Q: A loop phenylalanine, with a tyrosine and two aspartates close by in sequence, marks this site on a DUF6566 domain-containing protein from Burkholderia. The binder is a nanobody.

The target sequence is: MHERIECHFDEFDGCEIIVESVQPAPGSTWMANVRVRKDGVESPRRYDFDTEYETSEEAKRAGFEIGRAIVRDINR

The starting nanobody is: QLQLVESGGGLVQAGGSMRLSCAASGSISYYIMGWHRQAPGKQRELVAAILLSSTLYDDSVKGRFTISRDNTKNTVYLQMNSLKVEDTAVYYCAREGVFPFQPTYWGQGTQVTVSS

Co-folded model of the target and the binder:
């Protein structure tokens, strides 16, 4: 048992943001994977960012900040 | 139109360091900003990307290169350390869309040459 994934959802400016907080192994740092869905269409991930976080909550917060930035770019 | 202007390139000895800058004519705060490079005879490839405080690096530059941004100056940087001859390329700054249908805006590029 090495990987923990915690999934989180929110809606922002007409889009759904999906954040996965991922701990690849017990005791490791966390990562945030972010996807955005608009009008039933999910964004392909252009990049999977490498940034690591100390806690699941930090990864979650950073993930939603990233998701909101993506939504702002989409809705321009 | 958005303009991106790279600077800081030049000739450097292997093992040396160099910092590239990319000045944008408009806000970069909520955009993916990237550095790409194109070596002779090769396709342009991603080197590093940044969105807010999150970063991504090509495996060949991890631990040696650092991307950063200053939103008040609308400027993105690439700090390149422990340079190798294989880092020789034209380096391009880019403002990138998340979806494939969104346009990428490119700078004109700056040459980096690493001599042994």
């Amino acid at each position: 048992m090495h990987e923990r994934i915690e999934c989180h959802f929110d809606e922002f400016d007409g889009c759904e943001i999906i954040v996965e907080s991922v701990q690849p192994a017990p005791g490791s740092t966390w990562m945030a994977n972010v996807r955005v869905r608009k009008d039933g269409v999910e964004s392909p991930r252009r990049y999977d960012f490498d940034t690591e976080y100390e806690t699941s909550e930090e990864a979650k917060r950073a993930g939603f900040e990233i998701g909101r930035a993506i939504v702002r770019d989409i809705n321009r | 139109q958005l303009q991106l202007v790279e600077s800081g390139g030049g000739l450097v000895q292997a093992g040396g360091s160099m910092r590239l800058s990319c000045a944008a004519s408009g806000s970069i705060s909520y955009y993916i900003m990237g550095w790409h490079r194109q070596a002779p005879g090769k396709q342009r490839e991603l080197v590093a990307a940044i969105l807010l405080s999150s970063t991504l690096y090509d495996d060949s530059v991890k631990g040696r290169f650092t991307i950063s941004r200053d939103n008040t100056k609308n400027t993105v940087y690439l700090q390149m350390n422990s340079l190798k001859v294989e880092d020789t390329a034209v380096y391009y700054c880019a403002r990138e869309g998340v979806f494939p249908f969104q346009p990428t805006y490119w700078g004109q590029g700056t040459q980096v040459t690493v001599s042994s």

How do they meet?

A: That residue is the target's Phe49. The binder's CDR2 lies against it, while CDR1 and CDR3 touch both the loop region and a helical stretch from Glu65 to Ile74. Numbering is sequential along each chain, with no antibody scheme. Every structure and outcome here is computed rather than measured.

Q: The binder's Gln102, in CDR3, only grazes the target's Asp73 and Ile74. Does leucine in its place favour or disfavour binding?

A: It is predicted to do neither, so the starting design remains the current lead. Leu102 rests against both residues, but contacts come and go elsewhere, perhaps cancelling any gain.

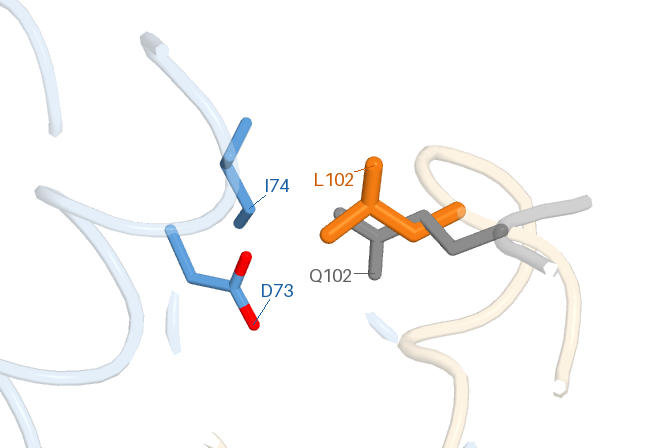
Leucine in place of Gln102 near the target's Asp73 and Ile74, with the old side chain gray, the new one orange and target residues blue. Dashes in these pictures mark polar contacts in a single prediction; a bond that most other predictions lack is treated as absent in the text.

Q: The binder's Tyr30, in CDR1, lies against the target's Ala69 and Arg72. Verdict on valine in its place?

A: Detrimental, by prediction, so tyrosine stays. No reliable bound arrangement emerges. A short, branched side chain may be unable to cover the helix as the ring does.

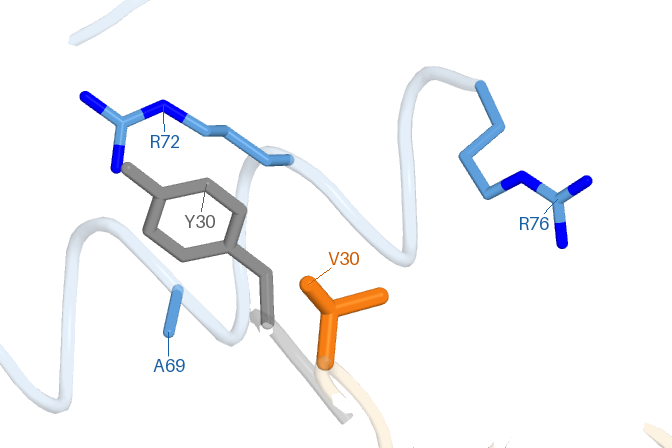
Valine in place of Tyr30, with the target's Ala69, Arg72 and Arg76.

Q: The binder's Ser54, in CDR2, touches the target's Phe49 and Ile66 and hydrogen-bonds to Tyr53. Would you keep or drop isoleucine there?

A: Drop it; predicted binding suffers. The variant cannot be placed on the target with confidence, possibly because isoleucine is too bulky for the space.

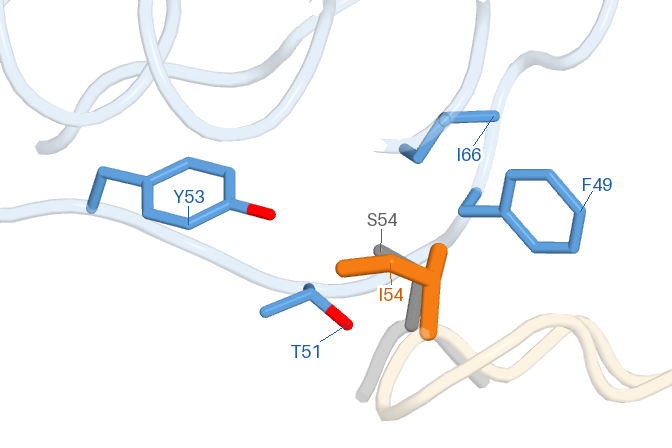
Isoleucine in place of Ser54, with the target's Phe49, Thr51, Tyr53 and Ile66.

Q: Does glycine in place of that same Ser54 favour or disfavour binding?

A: It disfavours modelled binding, and serine stays. The placement is again uncertain. Glycine leaves no side chain to meet the target and may also loosen CDR2.

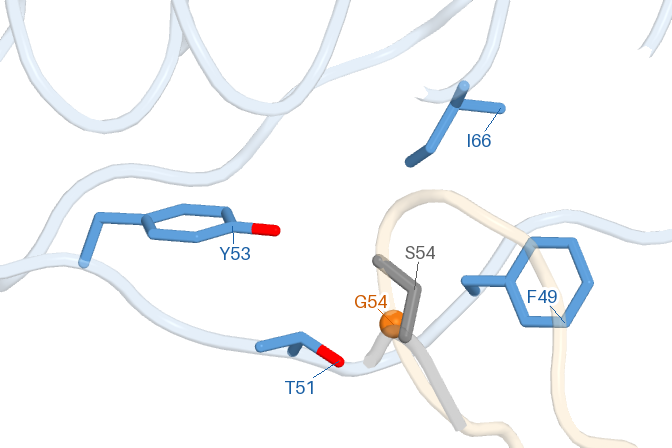
Glycine in place of Ser54, laid onto the earlier pose, with the target's Phe49, Thr51, Tyr53 and Ile66.

Q: Verdict on aspartate in place of the binder's Tyr30, the ring against the target's Ala69 and Arg72?

A: Beneficial in the prediction, and this becomes the current lead. Asp30 forms a salt bridge with Arg72, suggesting that an opposite charge suits this spot better than a ring. In CDR3, Phe101 also gains contact with the target's Lys38 and Val41.

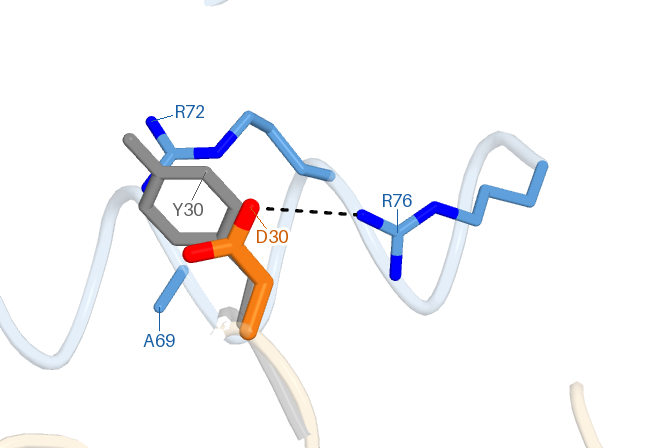
Aspartate in place of Tyr30, with the target's Ala69, Arg72 and Arg76.

Q: The binder's Tyr57, in CDR2, hydrogen-bonds through its backbone to the target's Asp50. Keep or drop phenylalanine there?

A: Either way; predicted binding hardly shifts, and the current lead retains tyrosine. Phe57 makes the same backbone bond, which probably explains why the hydroxyl is dispensable.

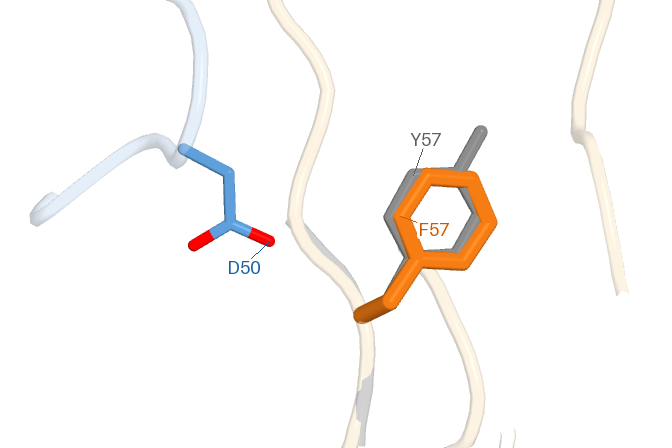
Phenylalanine in place of Tyr57, with the target's Asp50.

Q: Does alanine in place of the binder's Ser54, which meets the target's Phe49, Ile66 and Tyr53, favour or disfavour binding?

A: It favours predicted binding and joins Asp30 in the current lead. Ala54 loses the Tyr53 hydrogen bond but still touches Phe49 and Ile66. A methyl group seems to fit this small nonpolar space, where glycine offers too little and isoleucine too much.

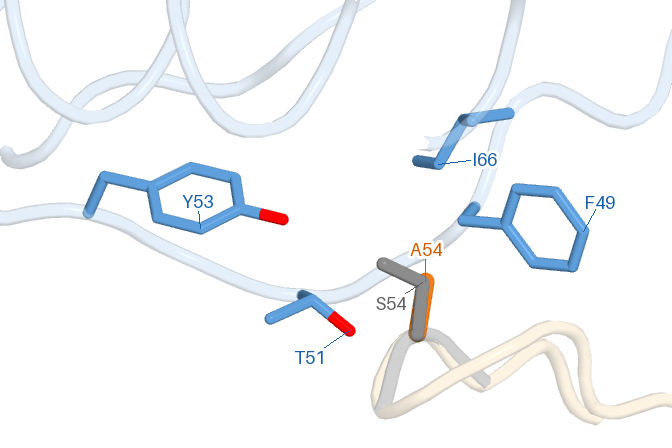
Alanine in place of Ser54, with the target's Phe49, Thr51, Tyr53 and Ile66.

Q: This round puts arginine in place of the binder's Tyr57 and leucine in place of Glu96, in CDR3. Tyr57 bonds to the target's Asp50, while Glu96 touches and hydrogen-bonds to its Tyr47. Verdict?

A: Strongly detrimental, as computed, so neither is kept. Arg57 retains the backbone bond and adds a salt bridge to Asp50, but the binder's framework Lys62 loses its own bridge there. Leu96 finds no lasting contact. Losing glutamate may be the main cost, though the pair cannot be separated.

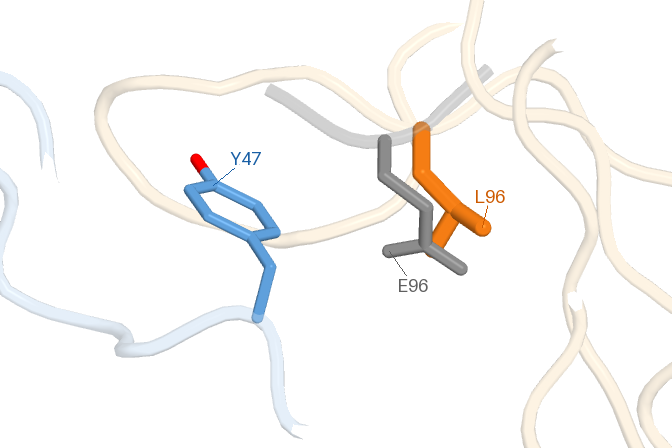
Leucine in place of Glu96, with the target's Tyr47.

Q: The binder's Asp30 now touches the target's Ala69 and pairs with Arg72 and Arg76, while Phe101 lies against the target's Lys38, Val41 and Ile74. Keep or drop isoleucine in place of Asp30 with tyrosine in place of Phe101?

A: Drop them; expected binding suffers. Ile30 merely brushes Ala69 and Arg76, and Tyr101 scarcely reaches Lys38 and Ile74. The missing salt bridges are a plausible cause, though either replacement could contribute.

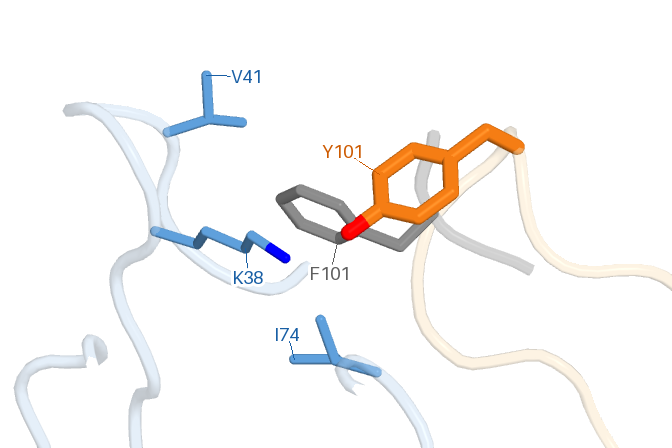
Tyrosine in place of Phe101, with the target's Lys38, Val41 and Ile74.

Q: Take arginine in place of the binder's Glu96, beside the target's Tyr47, and leucine in place of Phe101, on the patch just described. Does that favour or disfavour binding?

A: It heavily disfavours predicted binding, and both are discarded. There is no dependable complex to inspect. Reversing the charge near the target's Arg45 and Arg46 could cause repulsion, but leucine's share is unknown.

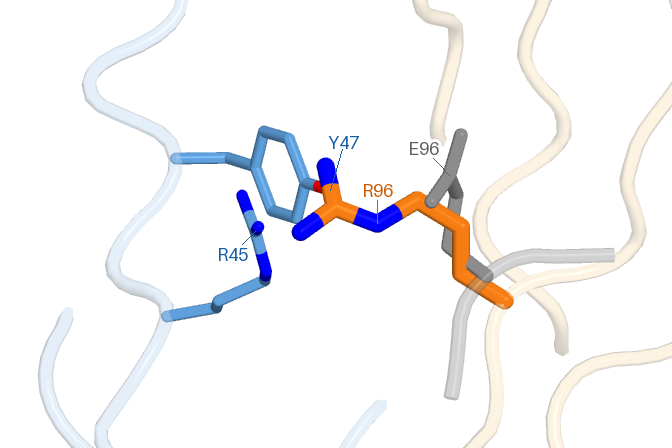
Arginine in place of Glu96, laid onto the earlier pose, with the target's Arg45 and Tyr47.

Q: Verdict on serine in place of the binder's arginine-pairing Asp30, plus asparagine in place of Leu56, a CDR2 residue against the target's Tyr47 and Phe49?

A: Detrimental, as modelled, so the current lead stands. Ser30 has a hydrogen bond to the target's Arg76 but no salt bridge. Asn56 touches the target's Asp48 and Phe49, leaving Tyr47. Lost charge pairing and reduced nonpolar contact may both count.

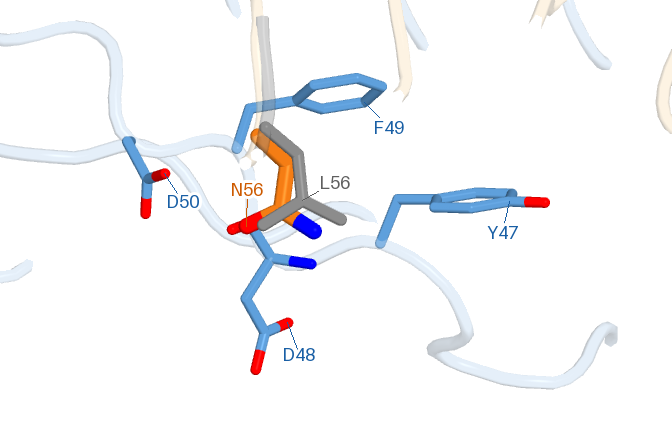
Asparagine in place of Leu56, with the target's Tyr47, Asp48, Phe49 and Asp50.

Q: The binder's Gln102 now touches the target's Asp73 and bonds to its backbone, and Phe101 still covers the target's Lys38, Val41 and Ile74. Keep or drop glycine in place of both?

A: Drop it; computed binding suffers. Neither glycine holds a contact, and the binder's Pro100 leaves Val41. Stripping adjacent side chains probably costs contact surface and makes CDR3 floppier.

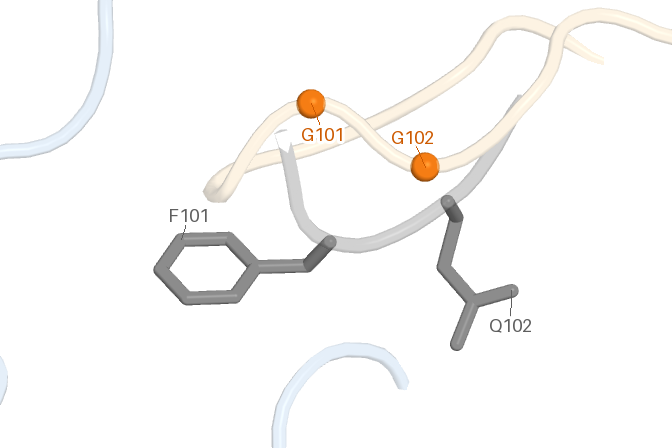
Glycines in place of Phe101 and Gln102, with the old binder laid onto the new pose.

Q: The binder's Ile32, in CDR1, touches the target's Tyr47, and Leu56 touches both Tyr47 and Phe49. Does leucine in place of Ile32, with arginine in place of Leu56, favour or disfavour binding?

A: It favours predicted binding, and both enter the current lead. Leu32 reaches Tyr47 and Phe49, while Arg56 lies along the target's Phe49 and Asp50. Better coverage of Phe49 and a positive charge near Asp50 may help, though Arg56 shows no salt bridge and neither replacement can take sole credit. The gain comes despite losing the bonds from Asp30 to the target's Arg76 and from Glu96 to its Tyr47.

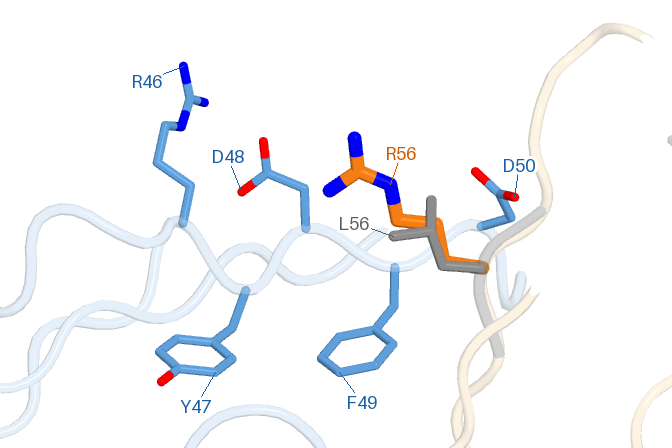
Arginine in place of Leu56, with the target's Arg46, Tyr47, Asp48, Phe49 and Asp50.

Q: In this lead, the binder's Gln102 hydrogen-bonds to the target's backbone at Asp73 and Ile74. Verdict on leucine in its place now?

A: Detrimental, by prediction, so glutamine stays. Leu102 touches both residues, but its side chain cannot hydrogen-bond. The same replacement is neutral in the starting design, probably because glutamine has no such bonds to lose there.

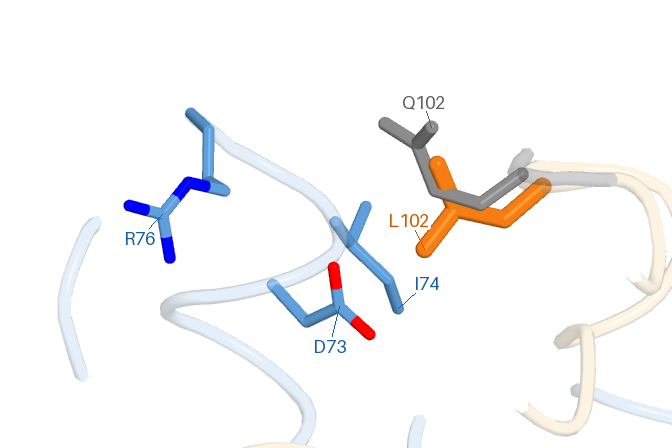
Leucine in place of Gln102, with the target's Asp73, Ile74 and Arg76.

Q: The binder's Phe99, in CDR3, rests on the target's Pro44 and makes a backbone hydrogen bond to Ser43; Phe101 holds its usual patch. Keep or drop histidine in place of Phe99 with serine in place of Phe101?

A: Drop them; modelled binding suffers. His99 touches the target's Ser43 and Ile74 but loses Pro44 and the backbone bond, and Ser101 has no stable partner. Two polar replacements may leave CDR3 too little nonpolar surface.

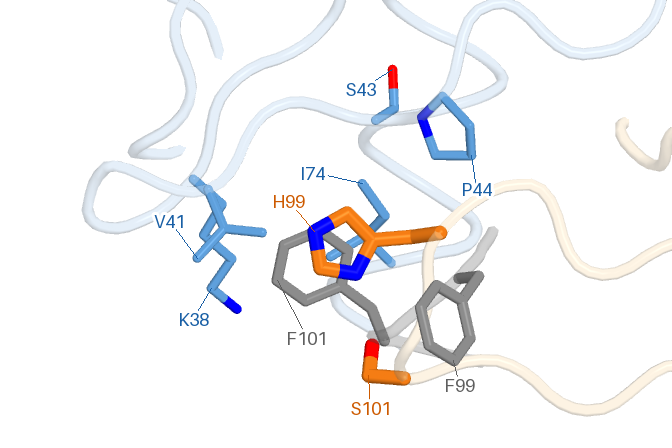
Histidine and serine in place of Phe99 and Phe101, with the target's Lys38, Val41, Ser43, Pro44 and Ile74.

Q: The binder's Ala54 touches the target's Phe49, and Gln102 bonds to the target's backbone. Does serine in place of Ala54, with glutamate in place of Gln102, favour or disfavour binding?

A: It sharply disfavours predicted binding, so neither carries forward. Ser54 touches Phe49 and regains the target's Ile66 and the Tyr53 bond, while Glu102 puts a negative charge beside the target's Asp73. Repulsion likely adds to the cost of undoing the alanine.

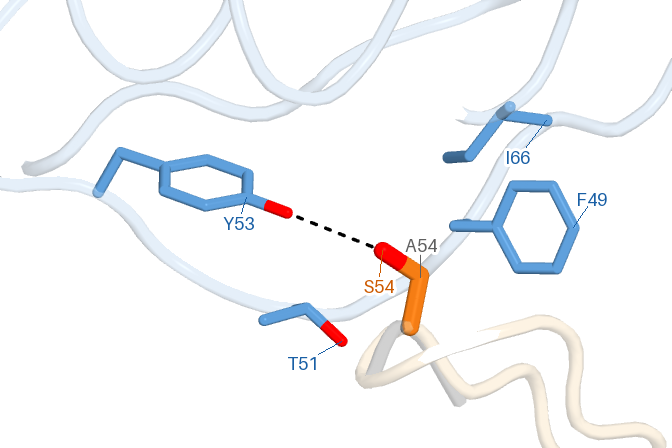
Serine in place of Ala54, with the target's Phe49, Thr51, Tyr53 and Ile66.

Q: Verdict on lysine alone in place of the binder's Phe101, against the target's Lys38, Val41 and Ile74?

A: Neutral in the prediction, and phenylalanine stays. Lys101 makes no persistent contact, but the binder's Phe99 picks up Lys38, and Val98 trades Ile74 for the target's Tyr47 and Asp73. Neighbours may compensate, which cautions against blaming position 101 for the earlier paired losses.

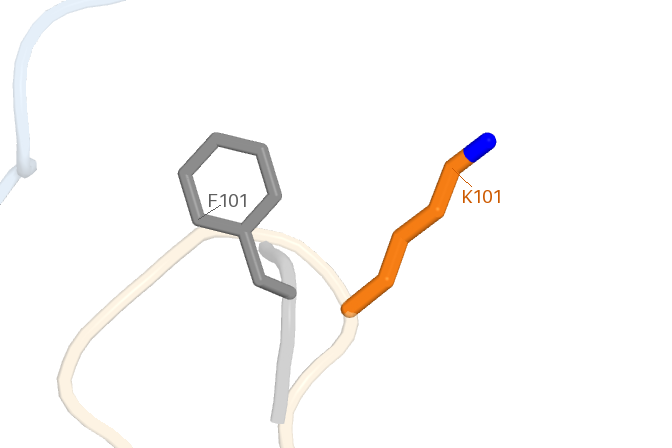
Lysine in place of Phe101, with the old binder laid onto the new pose.

Q: Which design is best overall?

A: The one with aspartate in place of Tyr30, leucine in place of Ile32, alanine in place of Ser54 and arginine in place of Leu56. It is predicted to bind far better than the start, with moderate confidence in its interface.

Its sequence is: QLQLVESGGGLVQAGGSMRLSCAASGSISDYLMGWHRQAPGKQRELVAAILLSATRYDDSVKGRFTISRDNTKNTVYLQMNSLKVEDTAVYYCAREGVFPFQPTYWGQGTQVTVSS

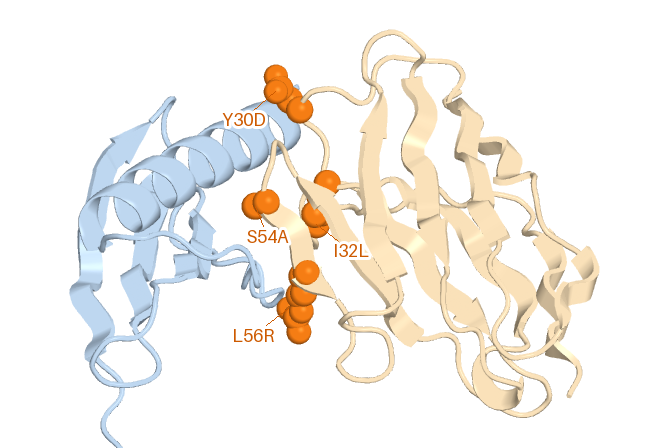
The whole final complex, with the target pale blue, the binder pale orange and side chains that differ from the start as orange spheres.

Q: What does this target want from a binder?

A: The predictions favour nonpolar cover for the target's Phe49, supplied by the binder's Leu32, Leu51 and small Ala54, with Arg56 alongside; Leu32 and Arg56 are supported only as a pair. They also favour aspartate at binder position 30, facing the target's Arg72. The target's Asp50 is held by the binder's Lys62 and its backbone at positions 55 and 57.

In CDR3, they favour keeping Gln102 for its bonds to the target's backbone. Paired replacements suggest, less firmly, keeping Glu96, which ends up bridged to the target's Arg45, and Phe99, against its Pro44. Position 101 tolerates lysine.

They argue against glycine or isoleucine at 54, trading Asp30 for an uncharged residue, and leucine at 102 once glutamine's bonds have formed. A negative charge beside the target's Asp73 is probably also best avoided.